# A minibinder against a Trichoderma fascin domain-containing protein

## The starting design

The target was a fascin domain-containing protein from Trichoderma, possibly a single domain of it, and the binder was a helical miniprotein of 86 residues.

Target sequence: MSKIRYPEDTSSSPSMDTPSETTIQDTWDGRNYSVPWPGGVYRIFEKGTDNVIALKSRSLCLRDVAESHNGYDLWLCVEAHGYFGFFNPKSGTYLGHNGKRDEIYASAVKFKAWECFTPRSHPDGGYQLLTPYYESTLKVVSVADDGRSLVRRPHGTTLWEFEKVSNH

Starting binder: MTREEELAEIREDLEELVSAYMAVYGPNGMERDAAEGVVRMFGPEAAEDPDLLRAFEEVLAERGGLSEEQRRRALAYLREAAREAQ

Co-folded model of the target and the binder:
């Protein structure tokens, strides 16, 4: 249901008009959302919420961002073989799965096939996160029925936003 | 679950694994990574399950197109990965 609104005003008033960051998409939260790209460090939000993908006690789950600022909600985007991976510098592990179950974990210390994702932009804003499945099929990373854990599904409506953390 | 059903699930899991590793790495040099993936998926006990090892070798041949020599190396890597996981 989220819509991105941009200021379209090209006012010809005498130069006091500055179309600054006060009218940007997702302005309700003030966050710097961007396209995920290798080298960037991101918090990954369930679009439209304050919940981020994080680790708590080595377990992957969604957490209110206000409760996860201990660095376990930061994901370094990396690239190999045309896929993106998401590495948590605090835990030393990659977002992924084990191929046998639909649950998403972050327990791998190496970036292999099960830690490969492709963000796909969505018309409603944000991204689907896609992961390879059987042969030519992709699964979508979604929120499980418990509202906290992540699963991969053949179809789903979950969208993600990537808040870039400063990388001066 | 019957043994027949269990073996079918094992084979399906192995087919997905080999297909994903083929998509990411291609046919050359995937022996070690696929073997390590099997141990990640099934645990170190995979090295002691002859039905699973046979299925893995068959899937590598059918889905990965790996030669007999490559498959032999994959099984050796699987045993190595299993020892390291203990």

Helix 1 of the binder lay across the target's loops and strands. Its Glu15 and Glu16 rested against the target's Tyr134, with Glu16 also touching Tyr133 and forming a salt bridge to Arg152. Further along, Leu17, Tyr21, Val24 and Tyr25 covered a target patch spanning His81, Tyr83, Lys112, Ala113, Trp114 and Cys116.

From helix 2, the binder's Asp33 and Arg40 paired with the target's Lys112 and Glu115, while Met41 and Phe42 lay against its Lys100 loop. In helix 4, Arg63 paired with the target's Glu135.

All structures and binding effects here are a prediction model's plausible estimates, and none was measured. Each candidate was compared with its parent, the best design up to that point.

## Helix 1 and the loop around target Ala113

Glu16Tyr with Val24His was predicted to weaken binding. The model could not place this candidate reliably. Tyrosine removed the charge that had paired with the target's Arg152, and histidine put a polar ring where valine had met Tyr83, Ala113 and Cys116. Either could have been responsible.

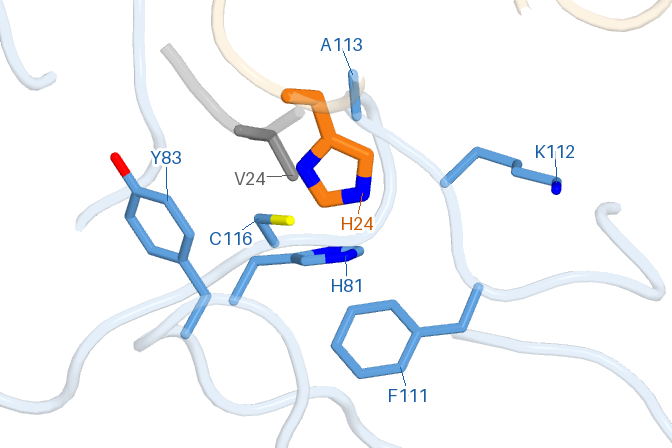
Val24His is shown near target His81, Tyr83, Ala113 and Cys116, with the old side chain gray, the new one orange and target residues blue. The close-ups each come from a single predicted structure, whose polar contacts are dashed; the description keeps to bonds found in a majority of the models.

Glu15Arg with Tyr25Asn left predicted binding about unchanged, so the parent stayed. Arg15 had no lasting hold on the target's Tyr134. Asn25 gave up contact with His81 and Lys112 but hydrogen-bonded to the Ala113 backbone, and the binder's Glu36 gained a salt bridge to the target's Lys110. Gains and losses may have cancelled.

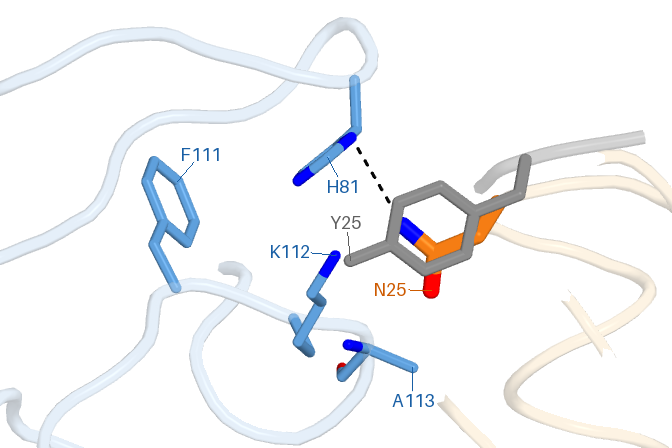
Tyr25Asn is shown beside target His81, Lys112 and Ala113.

Leu17Tyr with Phe42Ile was predicted to strengthen binding, and both were carried forward. Leucine had touched only the target's Trp114, whereas tyrosine also reached Ala113. In helix 2, Ile42 let go of the target's Lys100. The binder's Glu9 gained contact with Arg101, while its Val24 lost Ala113 and Cys116. Wider coverage by the tyrosine ring is a plausible explanation, though neither change was tried alone.

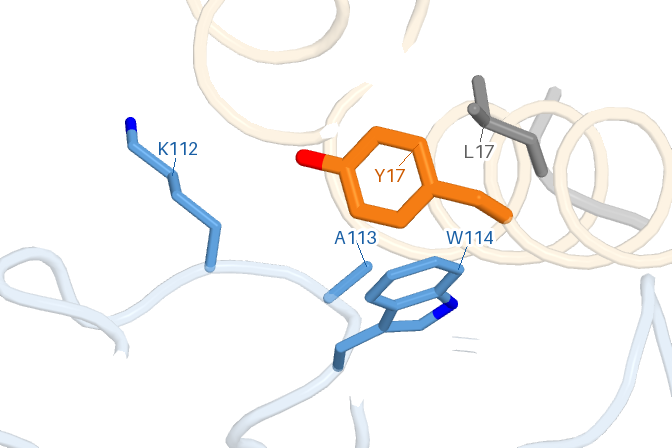
Leu17Tyr is shown with target Lys112, Ala113 and Trp114.

Tyr25Leu scored far above the parent in predicted binding and was kept. Leucine met the same target residues as tyrosine had: His81, Lys112 and Ala113. Nearby, the binder's Val24 gained the target's Pro132, although Glu15 loosened from Tyr134. A smaller hydrophobic side chain may have let the helix settle better, but the contacts hardly explain so large a gain.

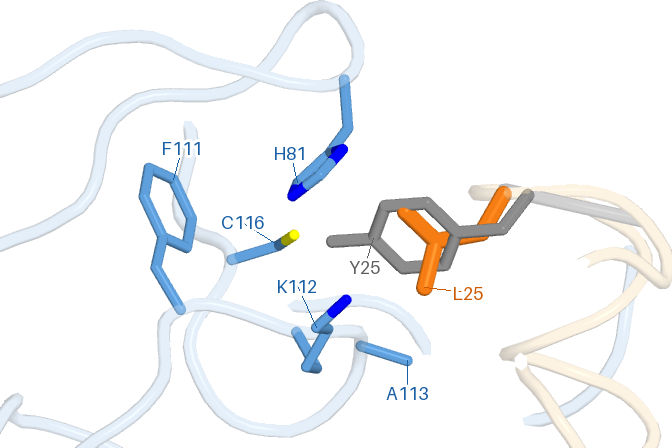
Tyr25Leu is shown against target His81, Lys112 and Ala113.

## Around target Arg101, Tyr134 and Arg152

Predicted binding was sharply reduced by Glu16Leu with Leu25Val, and no dependable pose emerged. Glu16 had bridged to the target's Arg152 and hydrogen-bonded to the Tyr134 backbone, neither of which a leucine side chain can do. Valine at 25 was also shorter and less suited to a helix, so the cost may have been shared.

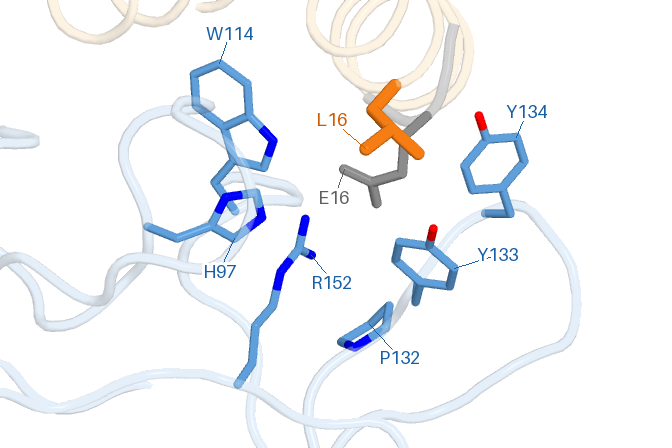
Glu16Leu, laid onto the parent's pose, is shown near target Tyr133, Tyr134 and Arg152.

Glu9Pro with Arg63His was predicted to be deleterious. Pro9 lost the contact with the target's Arg101, and His63 lost what had become only a faint touch on Tyr134. The binder's Arg40 also came away from Trp114. Proline lacks a backbone amide hydrogen and may have disturbed helix 1, though its effect was not isolated.

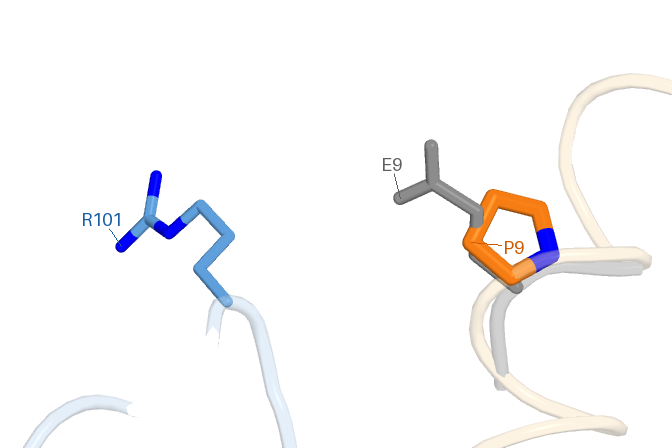
Glu9Pro is shown beside target Arg101.

Glu15Gly with Glu16Ser scored far below the parent, leaving the binder's position uncertain. Glu15 had only grazed the target's Tyr134 in this parent, so the more likely cause lay at position 16, where a short, neutral serine could not replace the salt bridge to Arg152.

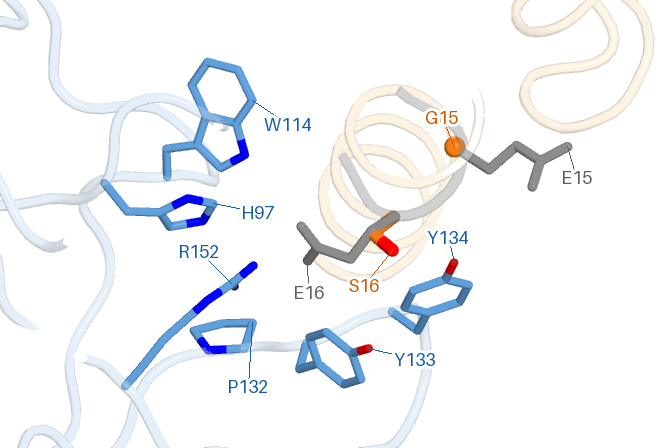
Glu15Gly and Glu16Ser, laid onto the parent's pose, are shown with target Tyr133, Tyr134 and Arg152.

Glu16Arg alone was predicted to weaken binding severely. Again the model found no convincing arrangement. The change put a long, positive side chain where a negative one had paired with the target's Arg152, presumably turning attraction into repulsion. Here the loss could be assigned to position 16 itself.

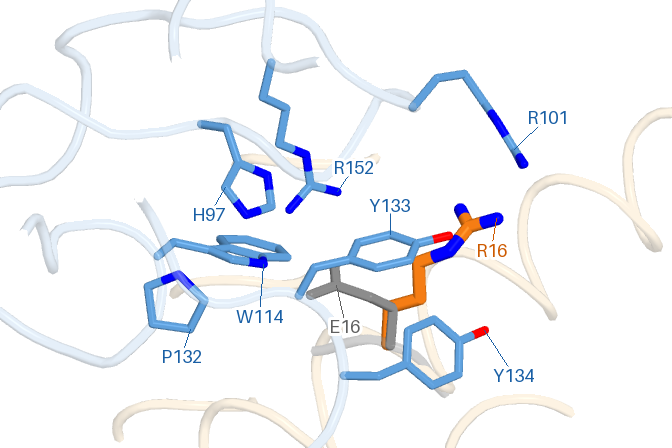
Glu16Arg, laid onto the parent's pose, is shown near target Arg101, Tyr134 and Arg152.

## The middle of helix 1 and its surroundings

With Glu16Asp and Ala20Phe, predicted binding was improved, and this candidate became the parent. Aspartate kept the contacts with the target's Tyr133, Tyr134 and Arg152, suggesting that the carboxylate mattered more than its reach. Ala20 had touched only Tyr134, but phenylalanine lay among Tyr83, Ala113, Cys116 and Pro132, a largely nonpolar pocket suited to a ring. The binder's Glu12 and Glu15 also gained hydrogen bonds to Tyr133 and Tyr134, respectively. Filling the pocket probably helped, although the two changes were not separated.

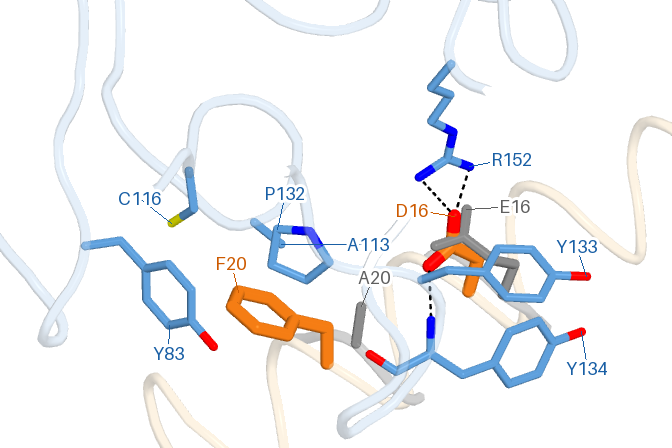
Glu16Asp and Ala20Phe are shown with target Tyr83, Ala113, Cys116, Pro132, Tyr134 and Arg152.

Glu15Gly on its own was predicted to be neutral and was not kept. Glutamate had lain against the target's Tyr134 and hydrogen-bonded to it, while glycine only brushed it. That bond evidently added little, which also supported blaming serine for the earlier result with Glu15Gly and Glu16Ser.

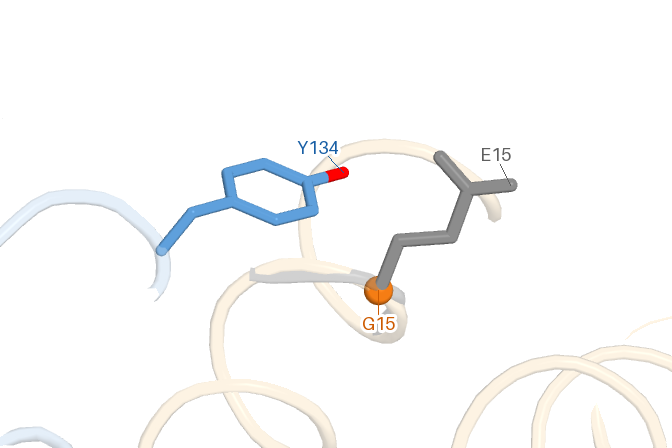
Glu15Gly is shown next to target Tyr134.

Glu9Gln with Glu15Val was predicted to be very harmful, and the binder could not be placed with confidence. The parent's glutamates had touched the target's Arg101 and Tyr134. Removing both charges may have mattered, as may valine's β-branching within a helix. Since position 15 had tolerated glycine, the lost contacts do not readily explain the drop.

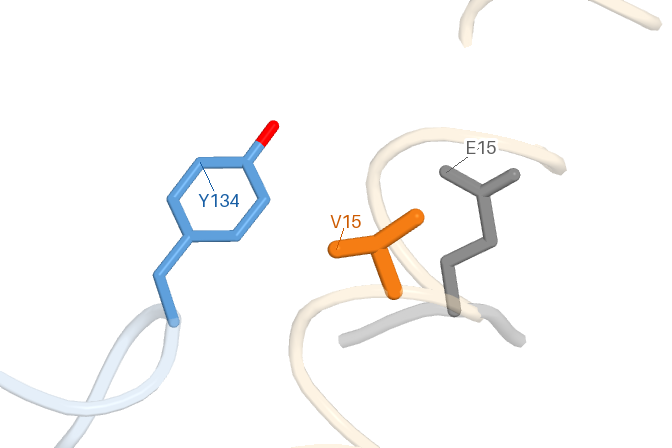
Glu15Val is shown beside target Tyr134.

Val24Lys reduced predicted binding. Valine had sat against the target's His81 and Tyr83, whereas lysine made only glancing contact with Tyr83 and Glu135. A compact nonpolar group seemed to suit these rings better than a long, charged one, which would also fit the earlier candidate carrying Val24His.

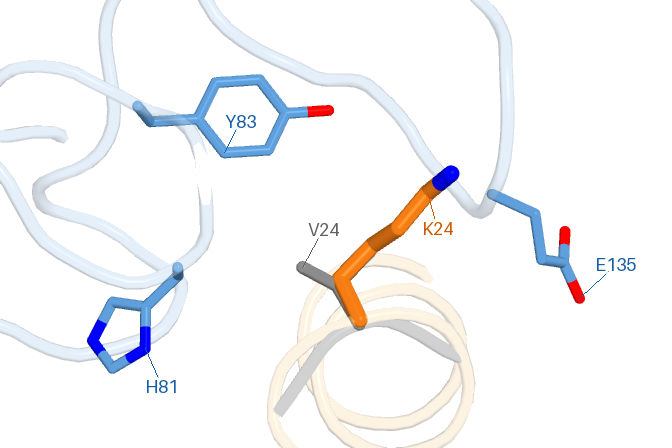
Val24Lys is shown among target His81, Tyr83 and Glu135.

The candidate with Glu12Tyr and Tyr21Gln scored far below its parent and had no trustworthy pose. Glu12 had hydrogen-bonded to the target's Tyr133 and touched Tyr134, while Tyr21 had covered Lys112 and Ala113. Added bulk at the first site or a missing ring at the second could account for the result.

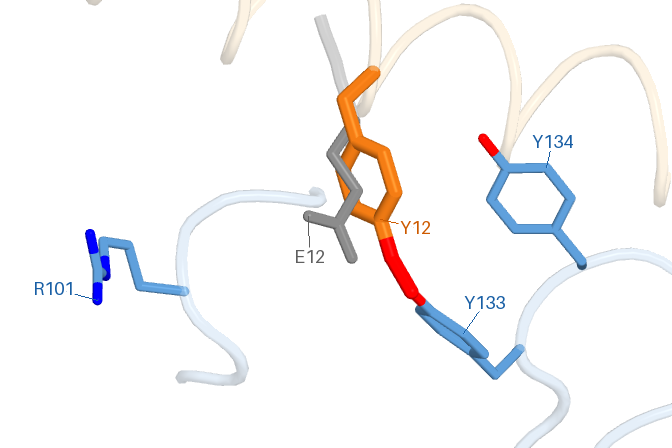
Glu12Tyr is shown near target Arg101, Tyr133 and Tyr134.

Glu12Asn with Phe20Glu was predicted to be strongly deleterious. The binder's placement again became uncertain. Burying a carboxylate where phenylalanine had met the target's Tyr83, Ala113, Cys116 and Pro132 would probably be costly. The shorter asparagine may also have missed the bond to Tyr133.

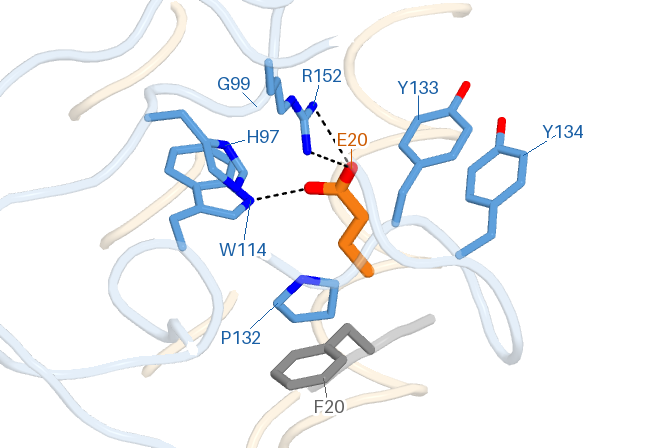
Phe20Glu is shown with target Trp114, Pro132, Tyr133 and Tyr134.

Glu15Asp was predicted to be harmless but offered no gain, so the parent was retained. Aspartate still touched the target's Tyr134, without the hydrogen bond. The binder's Phe20 gained contact with Tyr134, and its Ser19 lost Glu135. As with glycine, the bond from position 15 looked dispensable.

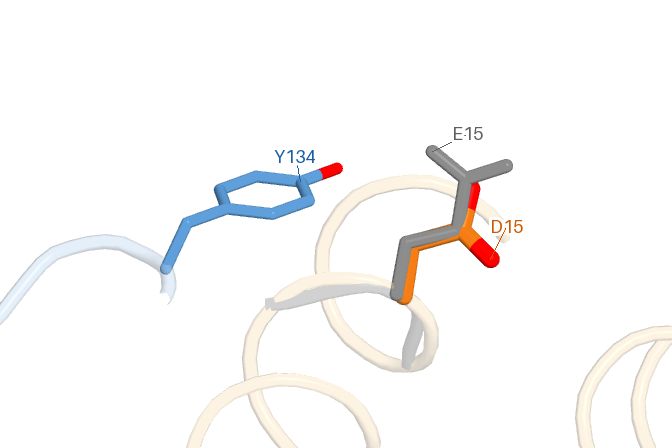
Glu15Asp is shown against target Tyr134.

## Target Trp114 and the Lys100 loop

Tyr17Ile with Met41Tyr greatly reduced predicted binding and gave no reliable complex. Both original side chains had rested on the target's Trp114, and Tyr17 had also reached Ala113. Isoleucine may have covered too little of this surface, or a rigid ring may have crowded the space that the flexible methionine had occupied.

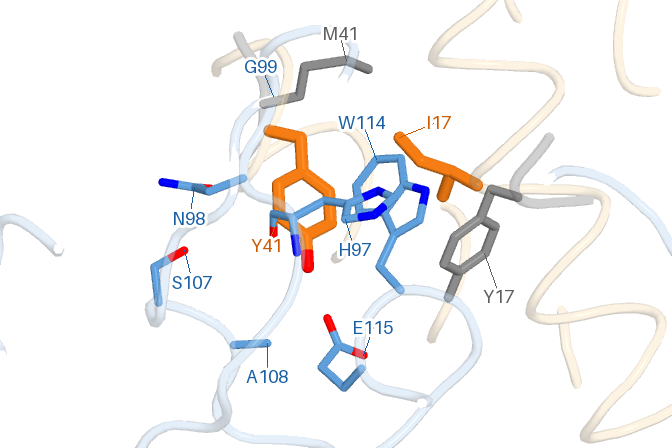
Tyr17Ile and Met41Tyr, laid onto the parent's pose, are shown around target Gly99, Ala108 and Trp114.

Glu9Asn with Asp13Gln was predicted to be beneficial, and both were adopted. Asp13 had only skimmed the target's Lys100, Arg101 and Trp114. The longer Gln13 lay against Lys100 and hydrogen-bonded to Asp102 and Arg152, plausibly because an amide can both donate to an acid and accept from a base. Asn9 kept only a light touch on Lys100 and Arg101, while the binder's Met1 and Ile10 gained contacts with that loop. The contacts point to Gln13, but it was not tried alone.

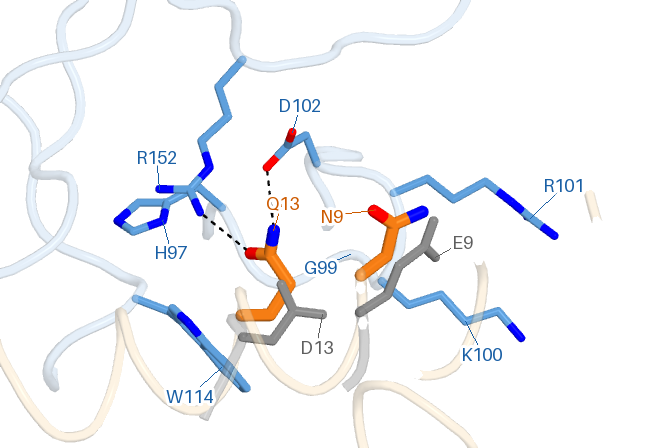
Glu9Asn and Asp13Gln are shown with target Lys100, Arg101, Asp102 and Arg152.

## The resulting design

This last candidate was the best overall. It carried Glu9Asn, Asp13Gln, Glu16Asp, Leu17Tyr, Ala20Phe, Tyr25Leu and Phe42Ile, scored far above the starting design in predicted binding, and had a confidently modelled interface.

Final binder: MTREEELANIREQLEDYVSFYMAVLGPNGMERDAAEGVVRMIGPEAAEDPDLLRAFEEVLAERGGLSEEQRRRALAYLREAAREAQ

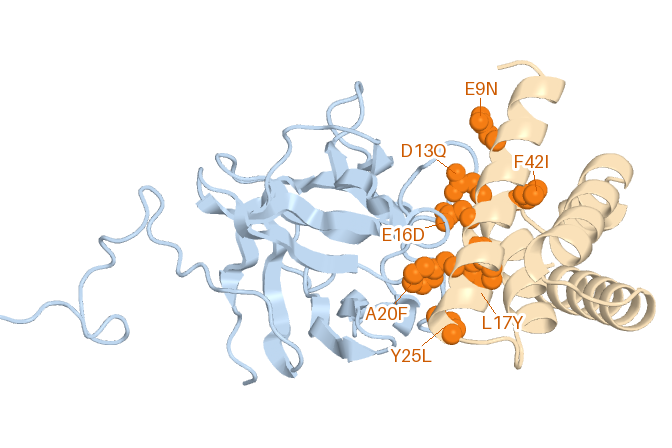
The whole final complex is shown with the target pale blue, the binder pale orange and the changed side chains as orange spheres.

## What the target wants from a binder

The predictions favored an interface carried by helix 1, with an acid at binder position 16 facing the target's Arg152 and Tyr134 backbone. Aspartate and glutamate both served, while every candidate without an acid there lost its defined pose. Glutamine at 13, reaching the target's Asp102 and Arg152, and glutamate at 12, bonding to Tyr133, completed this polar side.

On the nonpolar side, the predictions favored phenylalanine at binder position 20 in the target's Tyr83, Ala113, Cys116 and Pro132 pocket, tyrosines at 17 and 21 along its Lys112 to Trp114 stretch, valine at 24 and leucine at 25. Evidence for positions 12, 13, 17, 20 and 21 came only from paired changes. Helix 2 added Met41 on the target's Trp114, and salt bridges from Asp33, Glu36 and Arg40 that were never varied. Position 15 tolerated glycine and aspartate.

The predictions argued most directly against arginine at 16 and lysine at 24. Less certainly, they disfavored an acid at 20, replacing the rings at 17 and 21, a ring at 12 or 41, and proline or added β-branched residues in helix 1.